Interviewer: Which surface of the target does this binder cover?

Designer: A mostly helical face of a LexA repressor DNA-binding domain-containing protein from Betaproteobacteria, with hydrophobic patches bordered by polar and charged side chains. All structures and outcomes here are computational predictions, not measurements.

Interviewer: The target sequence is MESTVEHANSYLQYLELSQKTKMYQAMFAERPICEKLLGMIALENEAGKPYTVSEIMRLEHLGSPCTIHRRMETLREAGLIAQVYKNGDRRTKYLVPTRTASRYFKVMDHVIRQSIAISHSVSA

The starting binder, a 65-residue minibinder, is SSSREETRQVLMIMIEAFELFVELLQEEEEEDEDDEEENETRRRMIAILEADIEELRQMLAELQQ

Structure prediction before any mutation:
């Protein structure tokens, strides 16, 4: 078993450890861009303006269309996003987070809240 | 020693987070008995999380030695 490098910065420690977990591999294929893409999809859905499949493929700042398609498929295969039709329009598919993705975000909310609580209880 | 203490706290937070995720996924499985494909996906994720929890606990135990 290989030793883990200890980091004094808690975010860097979390970043290194979390990306090595089997959960992260299963959800994001060890690619931070997949986690970012999931967040973007979830945020637009929360705002009432979910991305269409066509729109997400055109986001050039995320990479080539081939790369974006691959990352989107990673998320779909992991059960984190779904394609849905709206208002009887069978031509347009929208991307929405699944219940599993919502549970993941609740877990991440807990991580942030716990980190804040620990910070307030520690005196430098 | 500060680096070691920060590592210990991060490990503890991650273990608690993963345990919460297992709980939430188990509640969802109990509520959605009719969709076998979704239930299998949830069970697979639970197994993955439990393996991670065991590994994180081993890391925590080694850190304290």
């Amino acid at each position: 078993m290989e030793s883990t490098v200890e980091h004094a910065n808690s975010y860097l420690q979390y970043l290194e450890l979390s990306q090595k977990t089997k959960m992260y591999q299963a959800m994001f294929a060890e690619r931070p861009i997949c986690e970012k893409l999931l967040g973007m999809i979830a945020l637009e859905n929360e705002a009432g303006k979910p991305y269409t499949v066509s729109e997400i493929m055109r986001l050039e700042h995320l990479g080539s269309p081939c790369t974006i398609h691959r990352r989107m498929e990673t998320l779909r295969e992991a059960g984190l996003i779904a394609q849905v039709y709206k208002n009887g329009d069978r031509r347009t598919k929208y991307l929405v987070p699944t219940r599993t993705a919502s549970r993941y975000f609740k877990v991440m909310d807990h991580v942030i809240r716990q980190s804040i609580a620990i910070s307030h209880s520690v005196s430098a | 020693s500060s680096s070691r203490e920060e590592t210990r706290q991060v490990l503890m937070i991650m273990i608690e987070a993963f345990e919460l995720f297992v709980e939430l996924l188990q509640e969802e499985e109990e509520e959605d008995e009719d969709d076998e494909e979704e239930n299998e996906t949830r069970r697979r994720m639970i197994a993955i999380l439990e393996a991670d929890i065991e590994e994180l606990r081993q890391m925590l135990a080694e850190l304290q030695q």

The first design is F18R/M45L. How does it compare with this parent sequence?

Designer: Binder F18, in the first helix, rests against target T21 and M23, while M45, in the second, grazes target M23, A26 and M27. The design is predicted to bind comparably. R18 keeps the old contacts and hydrogen-bonds to T21, so its long stem may substitute for the ring. L45 brushes target M27 and T100.

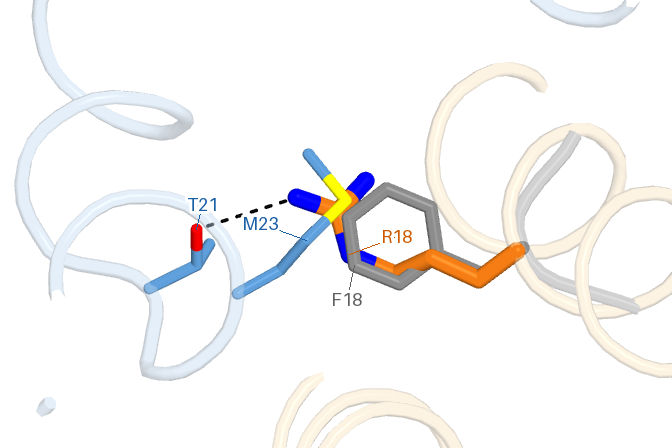
F18R beside target T21 and M23, with the old side chain gray, the new one orange and target residues blue. Dashes in these pictures mark polar contacts in a single prediction; only those that persist from model to model count as bonds in the text.

Interviewer: What does L24Q/M45A do to the interaction?

Designer: Binder L24 lies against target R103 and K106, and M45 is at the fringe of the interface. The predicted interaction loosens greatly, and no reliable bound structure emerges. Both mutations remove hydrophobic surface, which may matter, but I can't separate their effects.

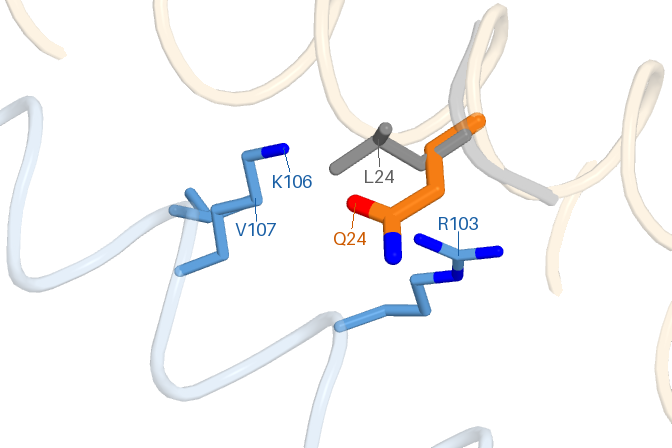
L24Q with target R103, K106 and V107.

Interviewer: What's the effect of D52S?

Designer: Binder D52, in the second helix, touches target T21 and K22 and hydrogen-bonds to the backbone of K22 and M23. The predicted effect is negative, strongly so, leaving the binder's placement uncertain. Serine is shorter and uncharged, so it probably cannot replace a carboxylate holding those backbone amides.

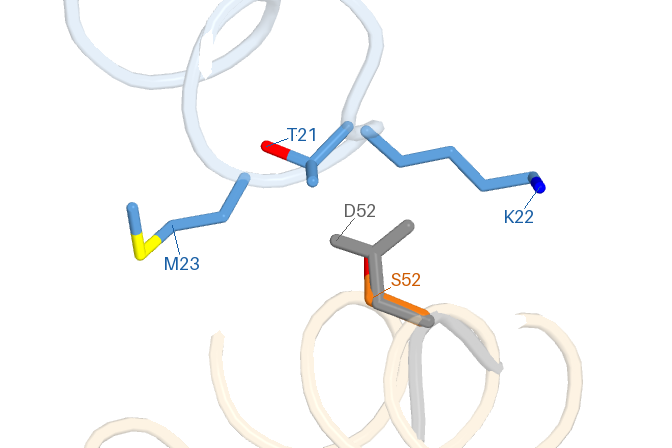
D52S near target T21, K22 and M23.

Interviewer: How does T7R compare with the parent sequence?

Designer: Binder T7 touches and hydrogen-bonds to target Q13. Predicted binding is about the same. R7 contacts Q13 and reaches target L17, but the hydrogen bond goes, as does the salt bridge from binder R4 to target E6. Gains and losses may cancel.

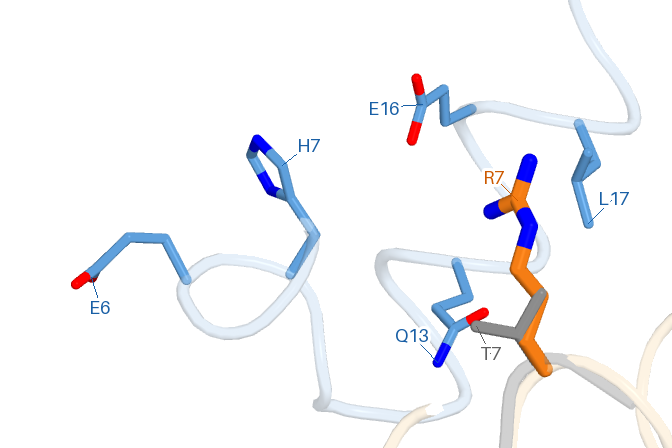
T7R among target E6, H7, Q13, E16 and L17.

Interviewer: What does S3M do?

Designer: Binder S3 sits against target E6, H7 and A8, in a loop. Nothing notable follows; the modelled interaction holds. M3 keeps E6 and A8 but leaves H7. This edge apparently has room for a larger side chain without rewarding it.

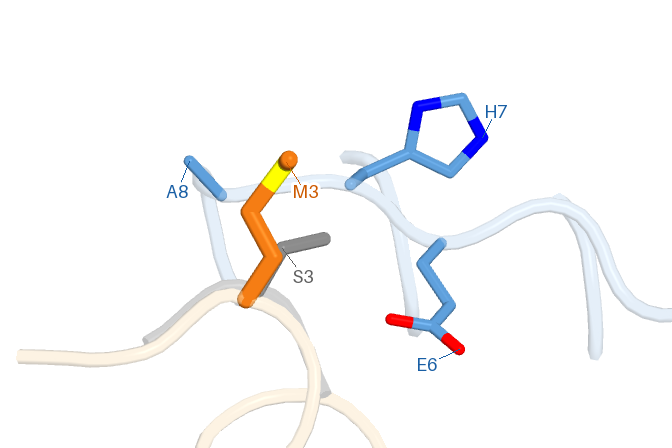
S3M alongside target E6, H7 and A8.

Interviewer: And the effect of T7R/F18R?

Designer: Binder T7 meets target Q13, and F18 meets target T21 and M23. The prediction is neutral. R7 hydrogen-bonds to Q13 and the backbone of the target's S3, while R18 again bonds to T21. These polar contacts may simply replace bonds to water, for little net gain.

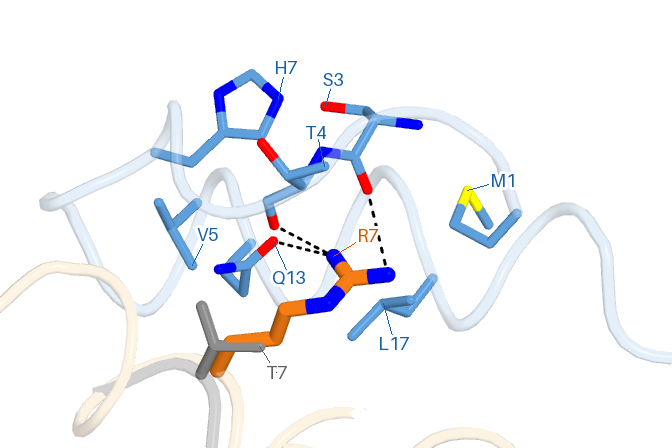
T7R with target S3, Q13 and L17.

Interviewer: How does S3A/L20V compare?

Designer: Binder S3 touches the target's E6 to A8 loop, and L20 nestles against target V107 and H110. The design is predicted to bind far worse, with no dependable arrangement of the chains. Valine is shorter and less suited to helices, so I suspect L20V, though neither mutation is isolated.

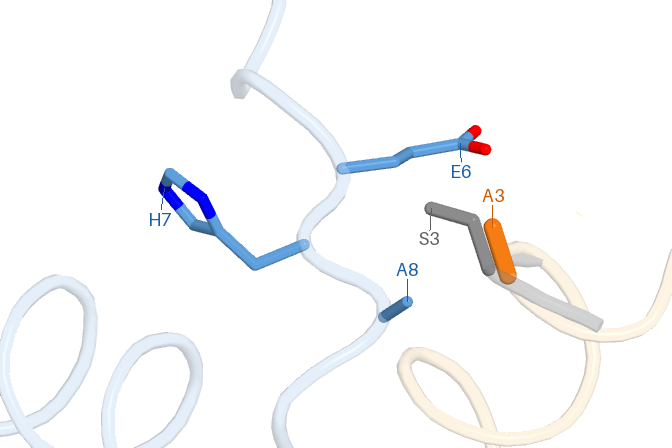
S3A next to target E6, H7 and A8.

Interviewer: What does L11Q do to the interaction?

Designer: Binder L11 makes a leucine-to-leucine contact with target L17. The predicted interaction loosens sharply, and the complex is no longer well defined. Glutamine probably brings a polar amide to a spot that needs hydrophobic cover.

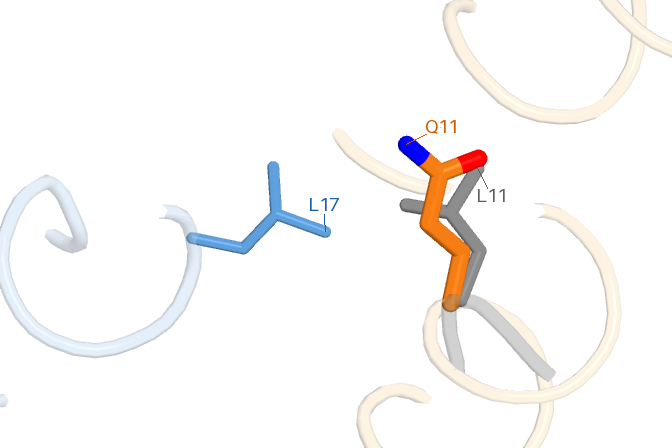
L11Q facing target L17.

Interviewer: What's the effect of E28D/D52E?

Designer: Binder E28 forms a salt bridge with target R99, and D52 holds the backbone of target K22 and M23. The computed effect is neutral. D28 pairs with both R99 and target R103, while E52 keeps the backbone bond to K22 but loses the one to M23. One change might offset the other. Glutamate's acceptance here suggests the carboxylate matters at position 52.

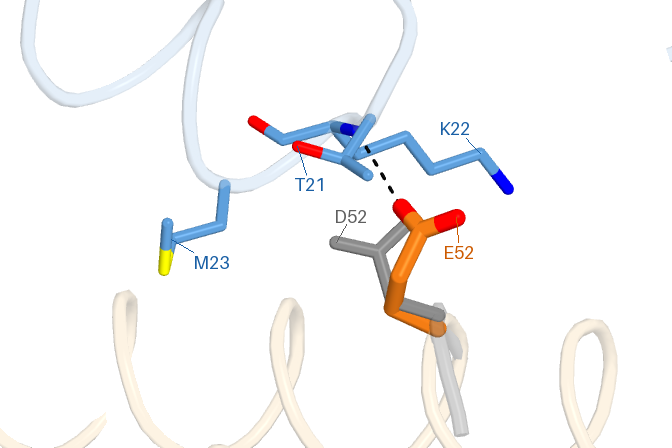
D52E beside target T21, K22 and M23.

Interviewer: How does S3D/L25K compare with the parent sequence?

Designer: Binder S3 adjoins target E6, H7 and A8, whereas L25 has no consistent target contact. Predicted binding is much worse, without a trustworthy docked structure. Aspartate could repel target E6, or lysine could disturb the binder's own packing; the contacts don't settle it.

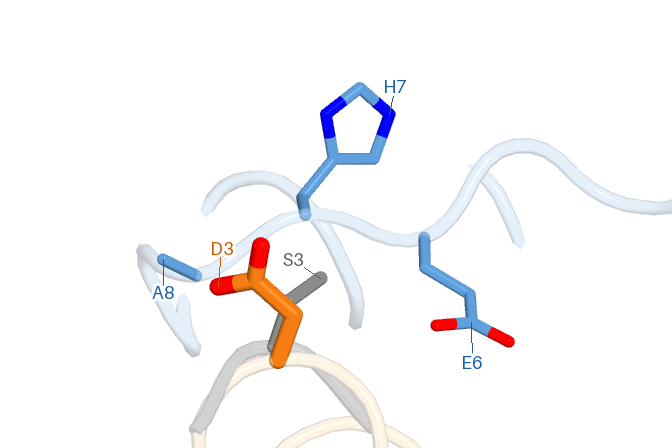
S3D near target E6, H7 and A8.

Interviewer: What does E28W do?

Designer: Binder E28 pairs with target R99, near the end of the first helix. The modelled interaction loosens severely, and the binder finds no clear placement. Tryptophan removes the negative charge and adds a bulky ring, probably a poor match for this arginine-lined patch.

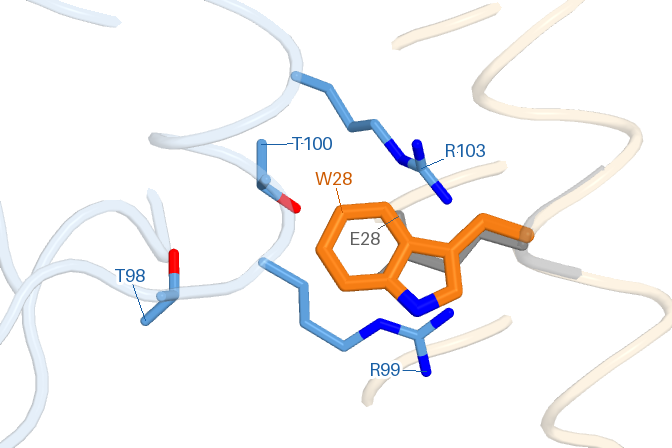
E28W with target T98, R99, T100 and R103.

Interviewer: And L11P/L24F?

Designer: Binder L11 covers target L17, and L24 lies along target R103 and K106. The prediction is negative by a wide margin, with the bound structure unresolved. Proline probably disrupts the helix and, like glutamine, removes the leucine contact. Phenylalanine may crowd its site, but I can't judge it separately.

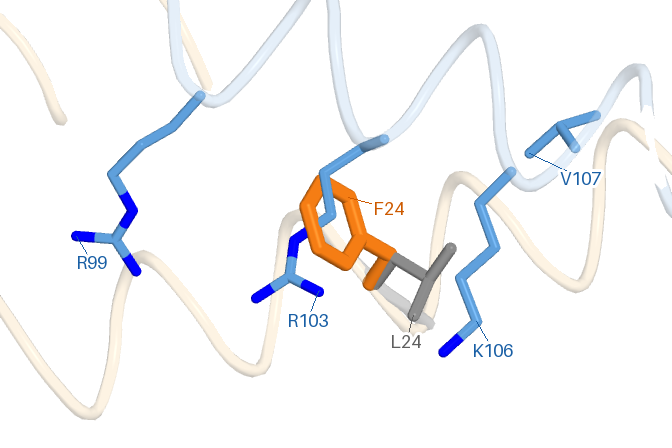
L24F among target R99, R103, K106 and V107.

Interviewer: How does D52F compare?

Designer: Binder D52 supplies the hydrogen bonds to the backbone of target K22 and M23. The design is expected to bind far worse, and its position on the target is uncertain. With both small serine and large phenylalanine faring badly, and glutamate tolerated, the acidic group seems more important than size.

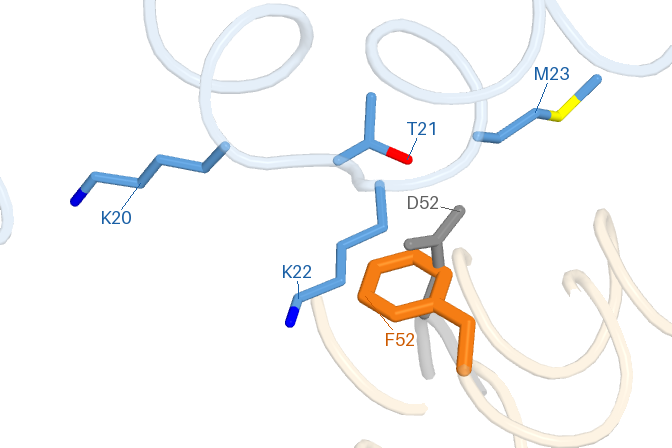
D52F beside target K20, T21, K22 and M23.

Interviewer: What does E16K/E28M do to the interaction?

Designer: Binder E16 hydrogen-bonds to target H110 and Q114, and E28 pairs with target R99. The predicted interaction loosens greatly. The binder shifts, and neither new residue keeps a stable target contact. Losing acids that face a basic surface is a plausible cause, though either mutation could be responsible.

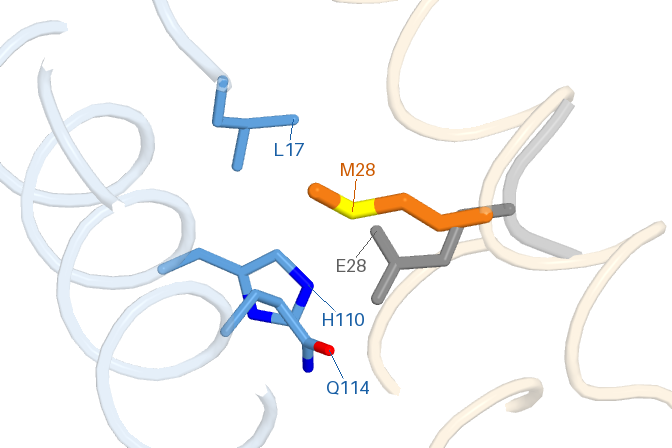
E28M in an overlay of the old and new binders, with target L17, H110 and Q114.

Interviewer: What's the effect of T7R/R57K?

Designer: Binder T7 bonds to target Q13, while R57 makes no lasting target contact. The predicted effect is neutral. R7 now hydrogen-bonds to target T4 and Q13, touches target L17 and forms a salt bridge with the target's E16. K57 stays off the interface. Arginine's partners vary between designs, suggesting a mobile side chain that anchors little.

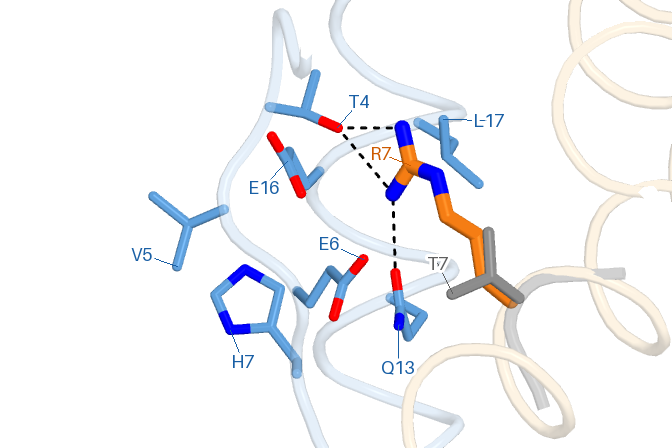
T7R with target T4, Q13, E16 and L17.

Interviewer: How does S2K/M45L compare with the parent sequence?

Designer: Binder S2 has no regular target contact, and M45 skims target M23, A26 and M27. This design is predicted to bind better, and it becomes the parent sequence. K2 also stays clear of the target, while L45 lightly touches target M23, M27 and T100.

Elsewhere, binder F21 reaches target M27, binder S3 bonds to the backbone of target A8, and binder L63 meets target E6. A subtle reseating may be responsible. M45L gave no gain alongside F18R, so I can't credit either mutation alone.

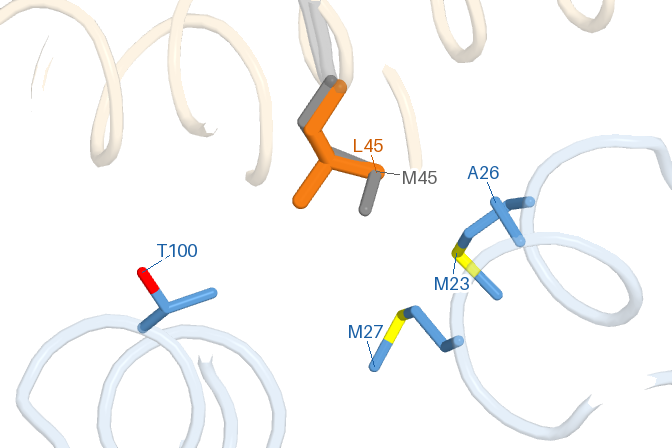
M45L near target M23, A26, M27 and T100.

Interviewer: What does E28D do on its own?

Designer: In the new parent sequence, binder E28 touches target R99 without a salt bridge. The predicted interaction tightens, and the mutation is carried forward. D28 forms salt bridges with target R99 and R103, and binder E31 also pairs with R99, although binder S3 loses its bond to target A8.

The shorter side chain probably positions the charge better between the arginines. D28 made the same bridges alongside D52E without a gain, so that partner mutation or the different parent may have masked the benefit.

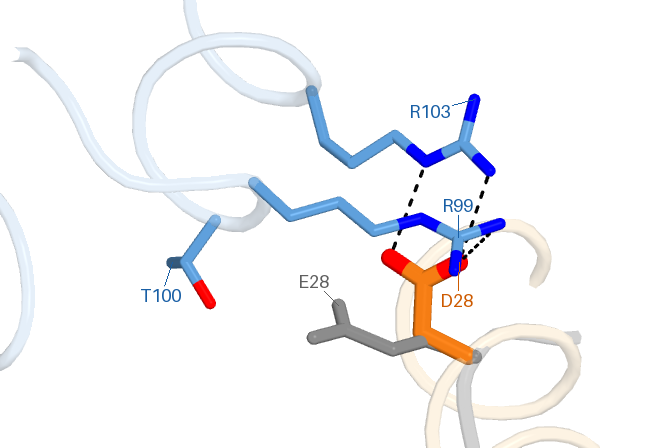
E28D beside target R99, T100 and R103.

Interviewer: What's the effect of E6L/Q9E?

Designer: Binder E6 touches target A8 and hydrogen-bonds to target S10, while Q9 grazes target I118. The prediction is neutral, so the parent sequence stays. L6 rests against S10 without the hydrogen bond, and E9 still only brushes I118. That bond seems dispensable in this pairing.

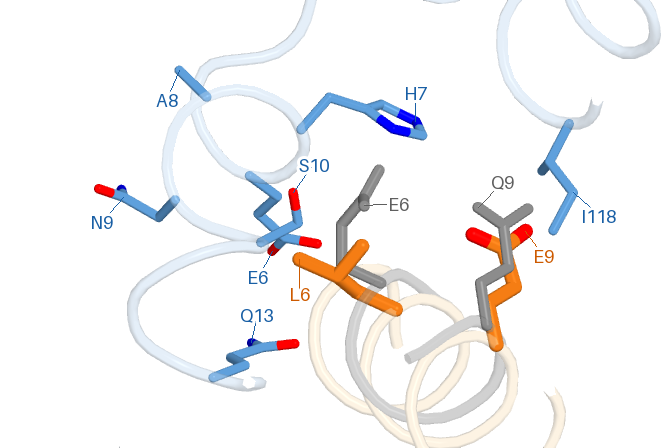
E6L/Q9E with target A8, S10, Q13 and I118.

Interviewer: Which design is best overall?

Designer: The one carrying S2K/E28D/M45L, which has a confidently modelled interface and is predicted to bind better than the start. Its sequence is SKSREETRQVLMIMIEAFELFVELLQEDEEEDEDDEEENETRRRLIAILEADIEELRQMLAELQQ

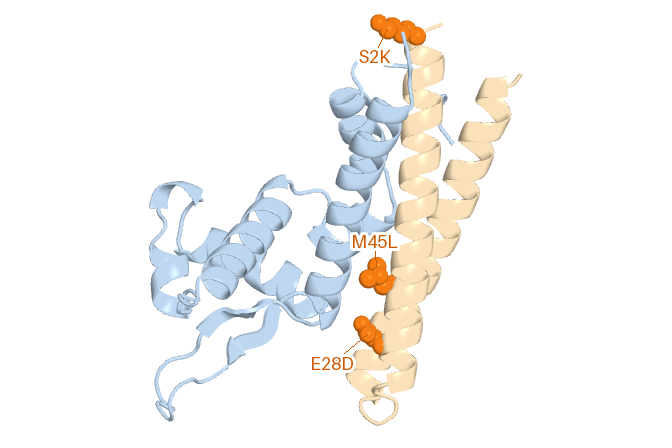
The whole final complex, with the target pale blue, the binder pale orange and side chains that differ from the start as orange spheres.

Interviewer: What does this target want from a binder?

Designer: The predictions favor a hydrophobic stripe along the first helix, flanked by well-placed acids. Binder L11 should stay nonpolar against target L17. L20, against target V107 and H110, and L24, against target R103 and K106, are safest as leucines, although they change only in paired mutations. Binder V10, I13, M14 and F21 complete the stripe but go untested.

Position 52 favors a carboxylate for the backbone around target K22, and position 28 favors an acid, preferably aspartate, for target R99 and R103. Binder E16 is worth keeping for target H110 and Q114, on weaker evidence. Binder positions 6, 7, 9 and 18 accept the substitutions tried, but offer no predicted gain.

The things to avoid are removing those acids, putting bulky rings in their place, and introducing polar residues or proline into the hydrophobic stripe.